The target was a toxin from Pantoea.

Target sequence: MTLKISQEAQEDIHDIRRYTAKNWGKAKAIEYILQLQLTMKTLEKSPQLGIERDEIRAGARSFPCGRHIIFYRALADGIVVTAVLGQLQDPKRHL

Starting nanobody, numbered sequentially along the chain: QVQLQESGGGLVQPGGSLRLSCAASGTISKYNPLGWYRQAPGKERELVASILGGGMTHYAESVEGRFTISRDNVKNTLYLQMNSLKPEDTAMYYCRDFFRDSWGQGTQVTVSS

A model of the two together, with the target as the first chain:
Amino acid sequence: MTLKISQEAQEDIHDIRRYTAKNWGKAKAIEYILQLQLTMKTLEKSPQLGIERDEIRAGARSFPCGRHIIFYRALADGIVVTAVLGQLQDPKRHL
Amino acid sequence: QVQLQESGGGLVQPGGSLRLSCAASGTISKYNPLGWYRQAPGKERELVASILGGGMTHYAESVEGRFTISRDNVKNTLYLQMNSLKPEDTAMYYCRDFFRDSWGQGTQVTVSS
């Protein structure tokens, strides 16, 4: 099983950590980032759980987690996370 | 299965230092969140420190400023540097792999005069 996180998605996660820490404190930020990472692990095991998002990019899938949506593609044995966007962000501008 | 083994515990005087190690039997991804827990007699196991994928760390209020969590992804080893130890730090210390939900066997830390 393979969980890969693109450079853009890693930057998205760092931004989420900073925003969450600034607004709700470090403890909440750590809890929330752990929630995101555990959700990504679940998607690695079961890539079909997310909604197909071919209208954004062929093969894209999305899955909600908290206030964000995890965007990813299935691999032969796992996933690559391509973005983590706020639920109000336009995915076409970020993918 | 990846197995975890803690080491570095022992008997130390108040004010002393110890460095705990947690060696994994296999590869642990740099994205894998890890943590240290402790359990004193008669108490529930509590989170002491964690290090998330991407390197963000968190500490329990009772140990912040005294303990430092770190990891070596090449050696697949998690560390806990414990300084300025107090008798209330006496406990069995466990490492945890959050992705596999697995634990080590524990290493005893005893802080007494």
């Amino acid at each position: 099983m393979t969980l890969k996180i693109s450079q853009e998605a890693q930057e998205d996660i760092h931004d989420i950590r900073r925003y969450t820490a600034k607004n709700w404190g470090k403890a909440k930020a750590i809890e929330y980032i752990l929630q995101l990472q555990l959700t990504m692990k679940t998607l690695e095991k079961s890539p079909q759980l997310g909604i197909e998002r071919d209208e954004i990019r062929a093969g894209a899938r999305s899955f909600p987690c908290g206030r964000h949506i995890i965007f990813y593609r299935a691999l032969a044995d796992g996933i690559v996370v391509t973005a983590v966007l706020g639920q109000l962000q336009d995915p076409k501008r970020h993918l | 299965q990846v197995q975890l083994q803690e080491s570095g515990g022992g008997l130390v005087q108040p004010g002393g230092s110890l460095r705990l190690s947690c060696a994994a039997s296999g590869t642990i991804s740099k994205y894998n969140p890890l943590g240290w827990y402790r359990q004193a007699p008669g108490k529930e196991r509590e989170l002491v420190a964690s290090i998330l994928g991407g390197g963000m760390t968190h500490y329990a209020e009772s140990v912040e400023g005294r303990f430092t969590i770190s990891r070596d992804n090449v050696k697949n080893t998690l560390y806990l540097q414990m300084n300025s130890l107090k008798p209330e730090d006496t406990a069995m210390y466990y490492c945890r792999d959050f992705f596999r939900d697995s634990w080590g066997q524990g290493t005893q830390v005893t802080v007494s005069s």

All structures were computed rather than measured, as was each verdict on whether a substitution strengthened, weakened or maintained binding.

## Candidate 1

It seemed that G to T at position 53 with T to R at position 57, both in the binder's CDR2, left predicted affinity about where it was. T53 kept glycine's backbone hydrogen bond to target Q37 and added side-chain contact with target I5, I13 and Q37. Position 57, which had only grazed target I30, made no lasting contact as arginine. The starting design remained the running best.

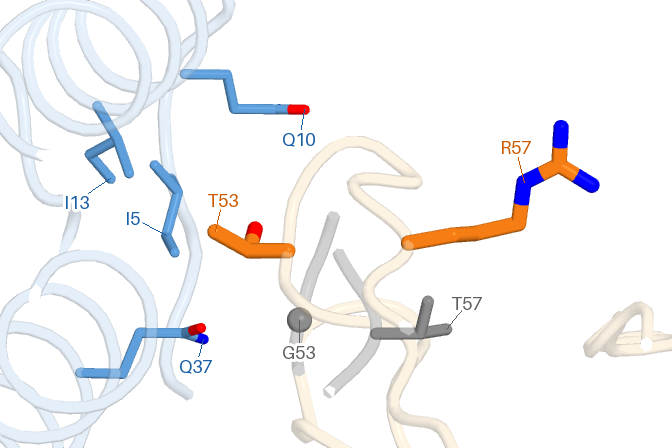
G to T at position 53 and T to R at position 57, with old side chains gray, new ones orange and target I5, Q10, I13 and Q37 blue. Throughout, dashed lines are the polar contacts of just the one model drawn; some don't hold up in repeat predictions, and the text doesn't count them.

## Candidate 2

With M to I at position 56 in CDR2, predicted binding was far stronger than in the running best. Methionine had lain against target R17 and I30, whereas isoleucine lay against H14 and R17. The compact, less flexible side chain may have fitted this helix better. The substitution was carried forward.

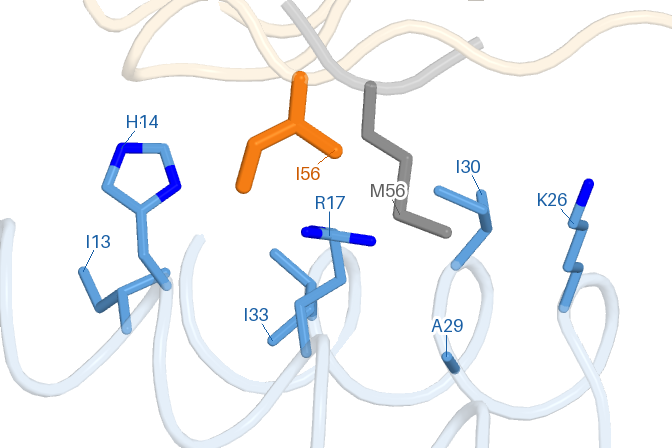
M to I at position 56, with target residues including H14, R17 and I30.

## Candidate 3

Owing to G to D at position 54 in CDR2 and F to W at position 99 in CDR3, the modelled complex weakened greatly. G54 had brushed target H14, and F99 had rested against target L3, Q37, L38 and K41. The variant could not be placed reliably, so contacts could not show which substitution was responsible.

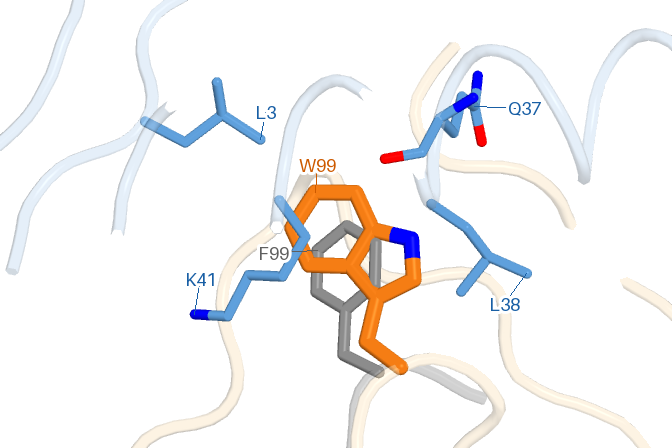
F to W at position 99, overlaid on the earlier pose, with target L3, Q37, L38 and K41.

## Candidate 4

G to V at position 53 appeared to raise predicted affinity. Valine kept the backbone hydrogen bond to target Q37 and nestled among I5, Q10, I13 and Q37, probably filling a partly hydrophobic space that glycine left empty. Binder Y31 and G54 gained backbone hydrogen bonds to target Q37 and H14, respectively, although binder L52 lost touch with target L34. This became the running best.

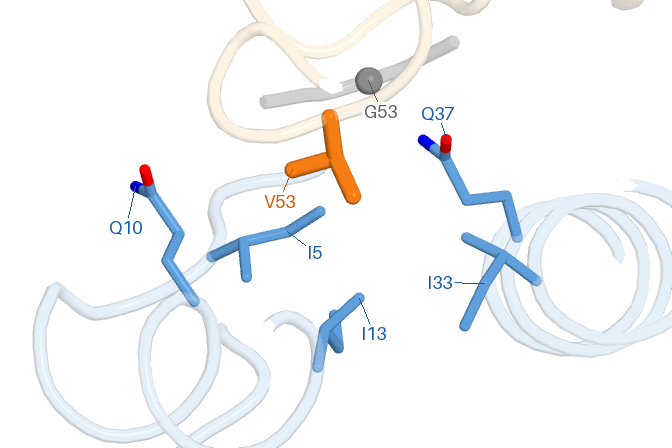
G to V at position 53, with target I5, Q10, I13, I33 and Q37.

## Candidate 5

In the variant with G to D at position 54 and H to N at position 58, computed binding was much weaker than in the running best. In CDR2, G54 had hydrogen-bonded to target H14 and H58 had leaned on target K26 and I30. No dependable pose emerged, leaving the role of each substitution open.

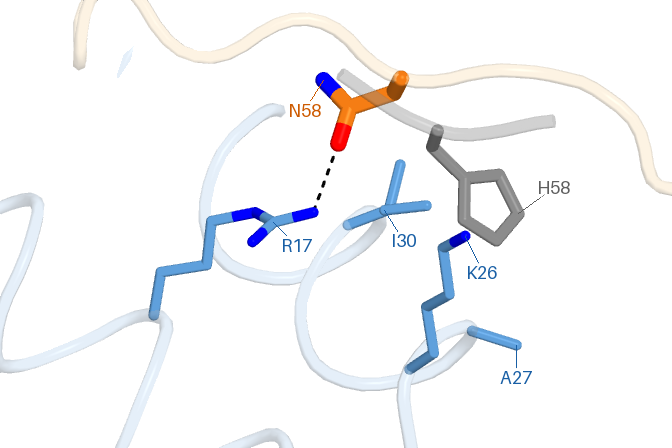
H to N at position 58, with target R17, K26, A27 and I30.

## Candidate 6

With I to Y at position 56, the predicted complex weakened. Tyrosine retained contact with target H14 and R17 and formed a hydrogen bond to H14, but binder G54 lost its own bond to that residue. The bulky ring may have disturbed the loop's fit, so I56 was retained.

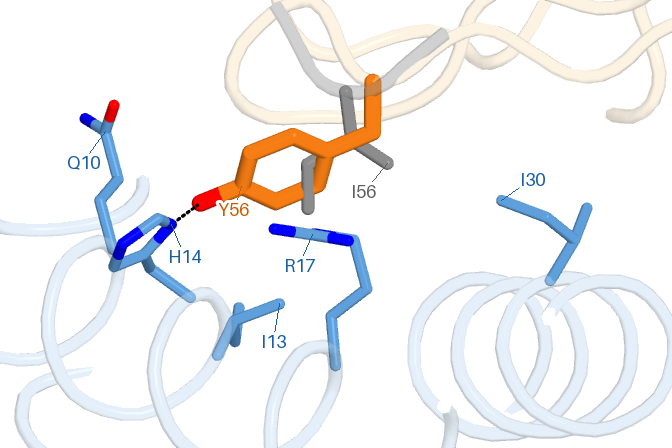
I to Y at position 56, with target residues including H14 and R17.

## Candidate 7

G to D at position 54, made alone, seemed to lower predicted affinity sharply. Aspartate touched target H14 and formed a salt bridge with R17, but the backbone hydrogen bond to H14 disappeared. Binder V53 and H58 also lost target Q10 and K26, respectively, while binder L52 regained target L34. The loop probably needed glycine's small size or backbone freedom, and this substitution could account for much of the loss in candidates 3 and 5.

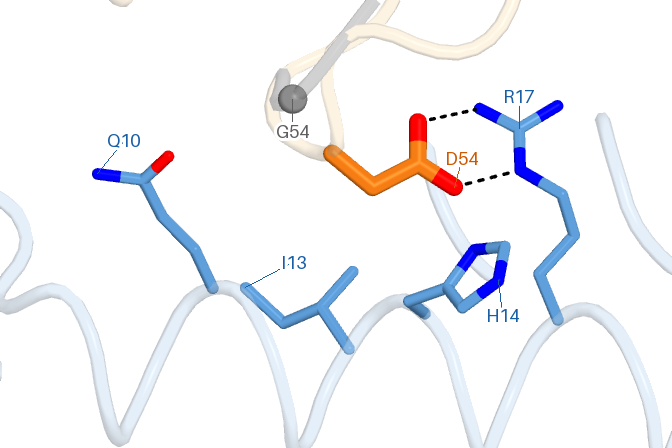
G to D at position 54, with target Q10, I13, H14 and R17.

## Candidate 8

With F to W at position 98 in CDR3, predicted binding was about as strong as in the running best. Both rings rested on target L34, suggesting that the larger one fitted but added nothing useful. F98 was kept.

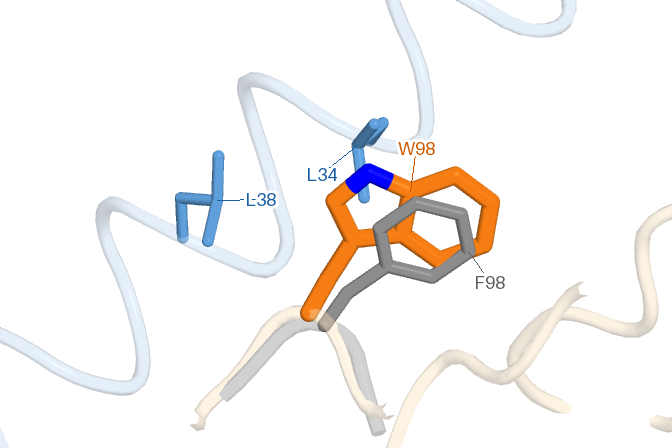
F to W at position 98, with target L34 and L38.

## Candidate 9

Owing to F to N at position 98, the computed complex weakened markedly. The small, polar asparagine left target L34 and only skimmed L38. Binder S29 and N32 gained hydrogen bonds to target K41, but binder V53 lost target I5 and Q10. The new bonds apparently could not replace the hydrophobic contacts.

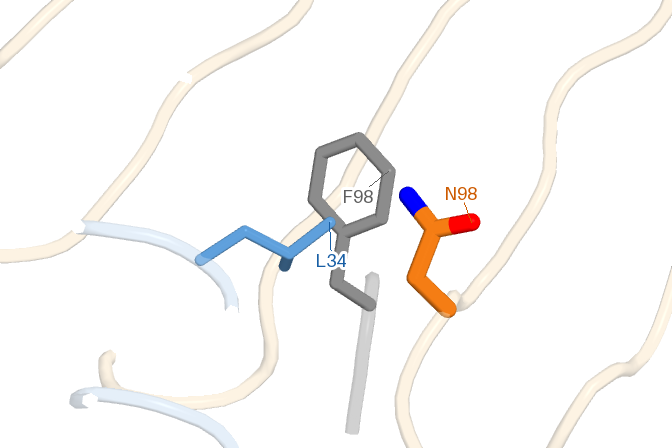
F to N at position 98, with target L34.

## Candidate 10

G in place of F at position 98 appeared to leave predicted affinity far lower. The binder shifted, and glycine lay loosely near target S46, Q48 and L49 instead of L34. Binder P33, V53 and H58 lost target Q37, Q10 and K26, respectively, suggesting that the ring had helped to hold the whole binder in place.

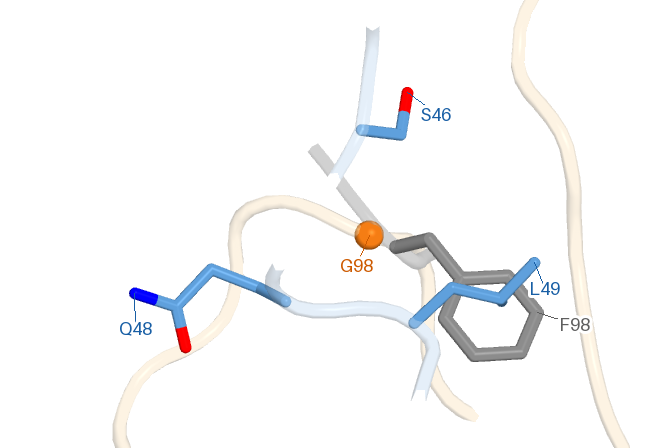
F to G at position 98, with the old binder overlaid on the new pose near target S46, Q48 and L49.

## Candidate 11

In the variant with F to L at position 99, modelled binding was much weaker than in the running best. Leucine still met target Q37, L38 and K41 but no longer reached L3. A large ring may have been needed to span the gap between this helix and the target's first strand.

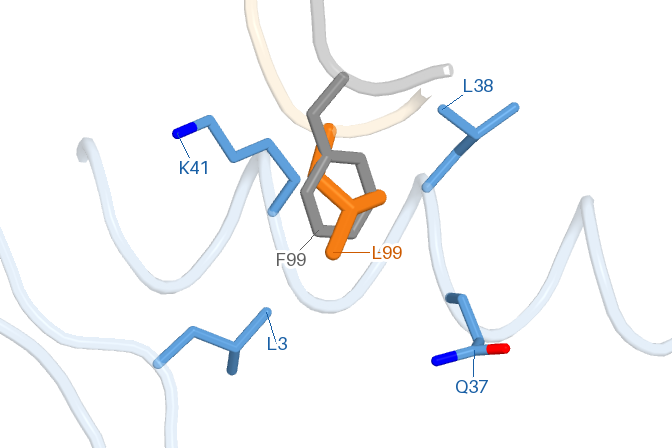
F to L at position 99, with target L3, Q37, L38 and K41.

## Candidate 12

With F to Y at position 98 and F to W at position 99, the predicted complex held about as well as before. Y98 stayed on target L34. W99 kept target L3 and K41, gave up L38 and hydrogen-bonded to the backbone of Q37. The aromatic pair seemed tolerated but was not carried forward.

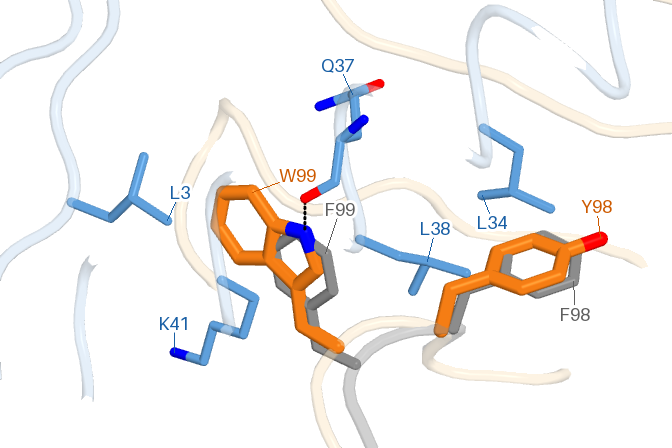
F to Y at position 98 and F to W at position 99, with target L3, L34, Q37, L38 and K41.

## Candidate 13

It seemed that L to Y at position 52 in CDR2, together with F to W at position 99, raised predicted affinity. Y52 extended leucine's contact with target I30 and I33 to L34, covering more of this hydrophobic helix face. W99 again met target L3 and K41 and bonded to the Q37 backbone, while binder Y31 gained a hydrogen bond to the backbone of target I5. Neither substitution was tested alone, and both entered the running best.

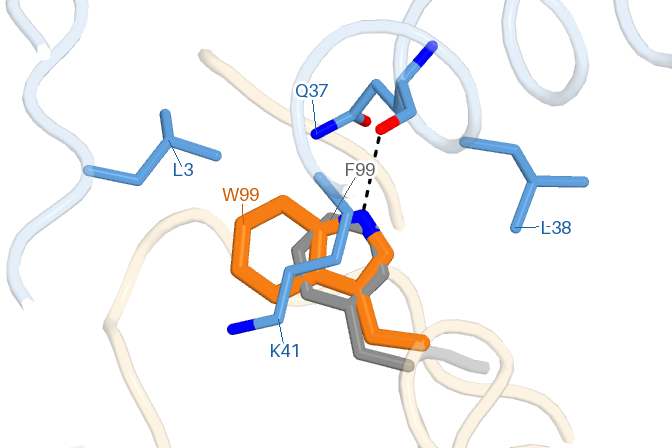
F to W at position 99, with target L3, Q37, L38 and K41.

## Candidate 14

With Y to L at position 52 and F to L at position 98, computed binding was far weaker than in the running best. L52 kept target I30 and I33 but lost L34, which L98 still touched. Removing both rings probably left L34 less well covered, although their contributions could not be separated.

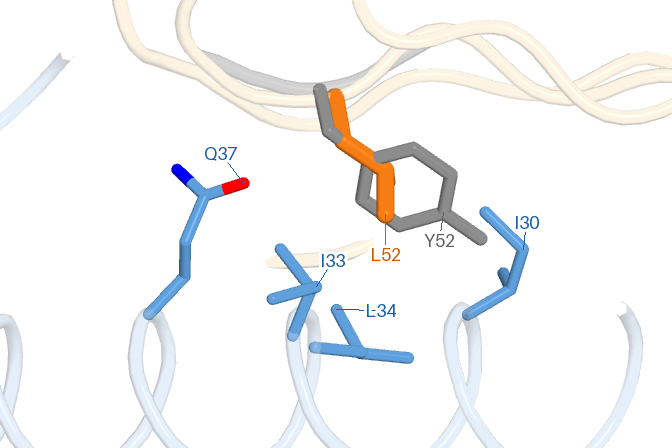
Y to L at position 52, with target I30, I33, L34 and Q37.

## Candidate 15

After Y to F at position 31 in CDR1, the modelled complex stayed about as stable as before. Phenylalanine lost the hydrogen bond to the backbone of target I5, but kept contact with K4 and I5, kept the backbone bond to Q37 and reached Q10. The hydroxyl thus seemed dispensable, though Y31 was retained.

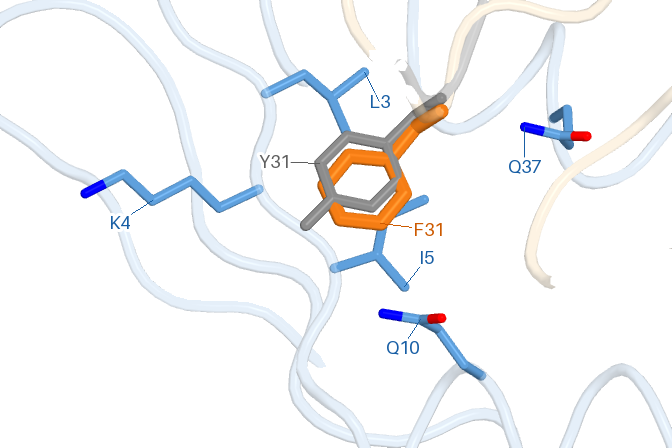
Y to F at position 31, with target L3, K4, I5, Q10 and Q37.

## Candidate 16

W to E at position 99 appeared to reduce predicted affinity greatly. Glutamate formed a salt bridge with target K41 but lost L3 and the bond to Q37, and it sat near the similarly charged target E44. Binder Y31 and V53 also lost their bond to target I5 and contact with Q10, respectively. Lost aromatic surface and repulsion probably outweighed the salt bridge.

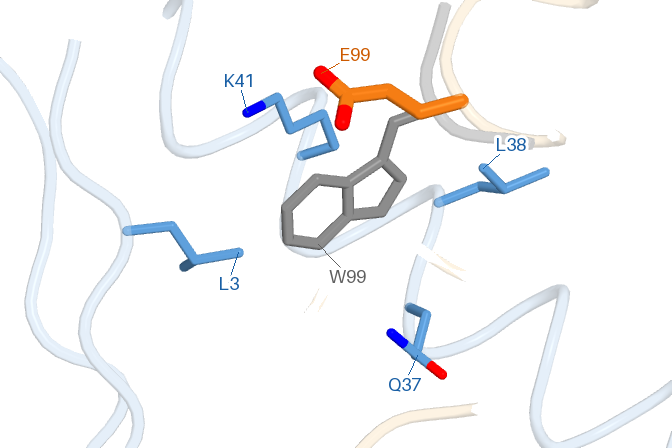
W to E at position 99, with target L3, Q37, L38 and K41.

## Candidate 17

In the variant with T to S at position 57, predicted binding roughly matched that of the running best. Both residues hydrogen-bonded to target R17 through their backbone, which may explain why the side chain mattered little. T57 stayed.

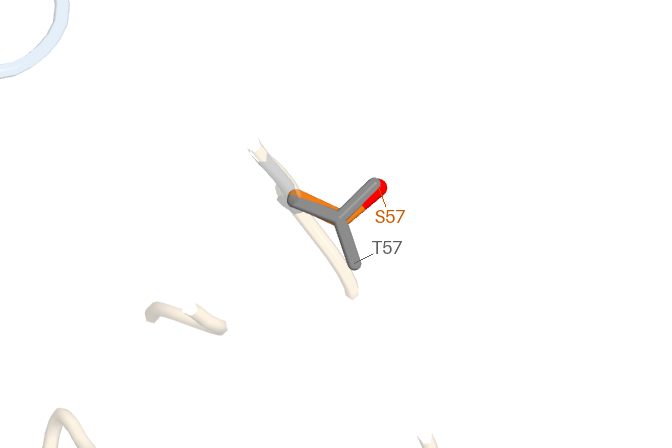
T to S at position 57, with no target residue near enough to be drawn.

## Candidate 18

Owing to F to M at position 98, the computed complex weakened. Methionine still touched target L34, so the contacts alone did not explain the loss. A flexible chain may have covered that leucine less effectively than a flat ring, and F98 was kept.

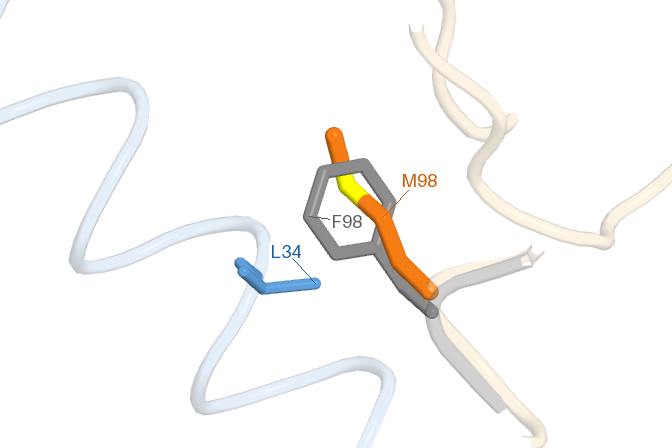
F to M at position 98, with target L34.

## Final design and target preferences

The best design overall was candidate 13, which was predicted to bind far more strongly than the starting nanobody. It carried L to Y at position 52, G to V at position 53, M to I at position 56 and F to W at position 99.

Final sequence: QVQLQESGGGLVQPGGSLRLSCAASGTISKYNPLGWYRQAPGKERELVASIYVGGITHYAESVEGRFTISRDNVKNTLYLQMNSLKPEDTAMYYCRDFWRDSWGQGTQVTVSS

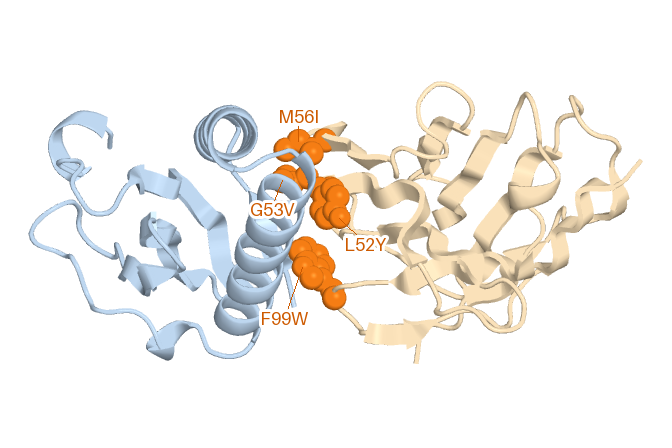
The whole final complex, with the target pale blue, the binder pale orange and the substituted side chains as orange spheres.

The predictions favored aromatic side chains along the target helix running through I30 to K41. Binder position 98 did best with a ring against target L34, and position 99 with F or W reaching target L3 and K41. Binder Y52, paired with W99, covered target I30, I33 and L34, while either Y or F suited position 31 beside target K4 and I5.

Along the target helix bearing Q10 to R17, the predictions favored compact binder residues: V at position 53, G at 54 and I at 56. Position 57 accepted T or S. Binder P33, H58 and framework E64, the last forming a salt bridge with target K26, also contributed contacts but were not tested individually.

The predictions disfavored non-aromatic residues at binder positions 98 and 99, a bulky ring at 56, and acidic residues at 54 and 99, even when those formed salt bridges.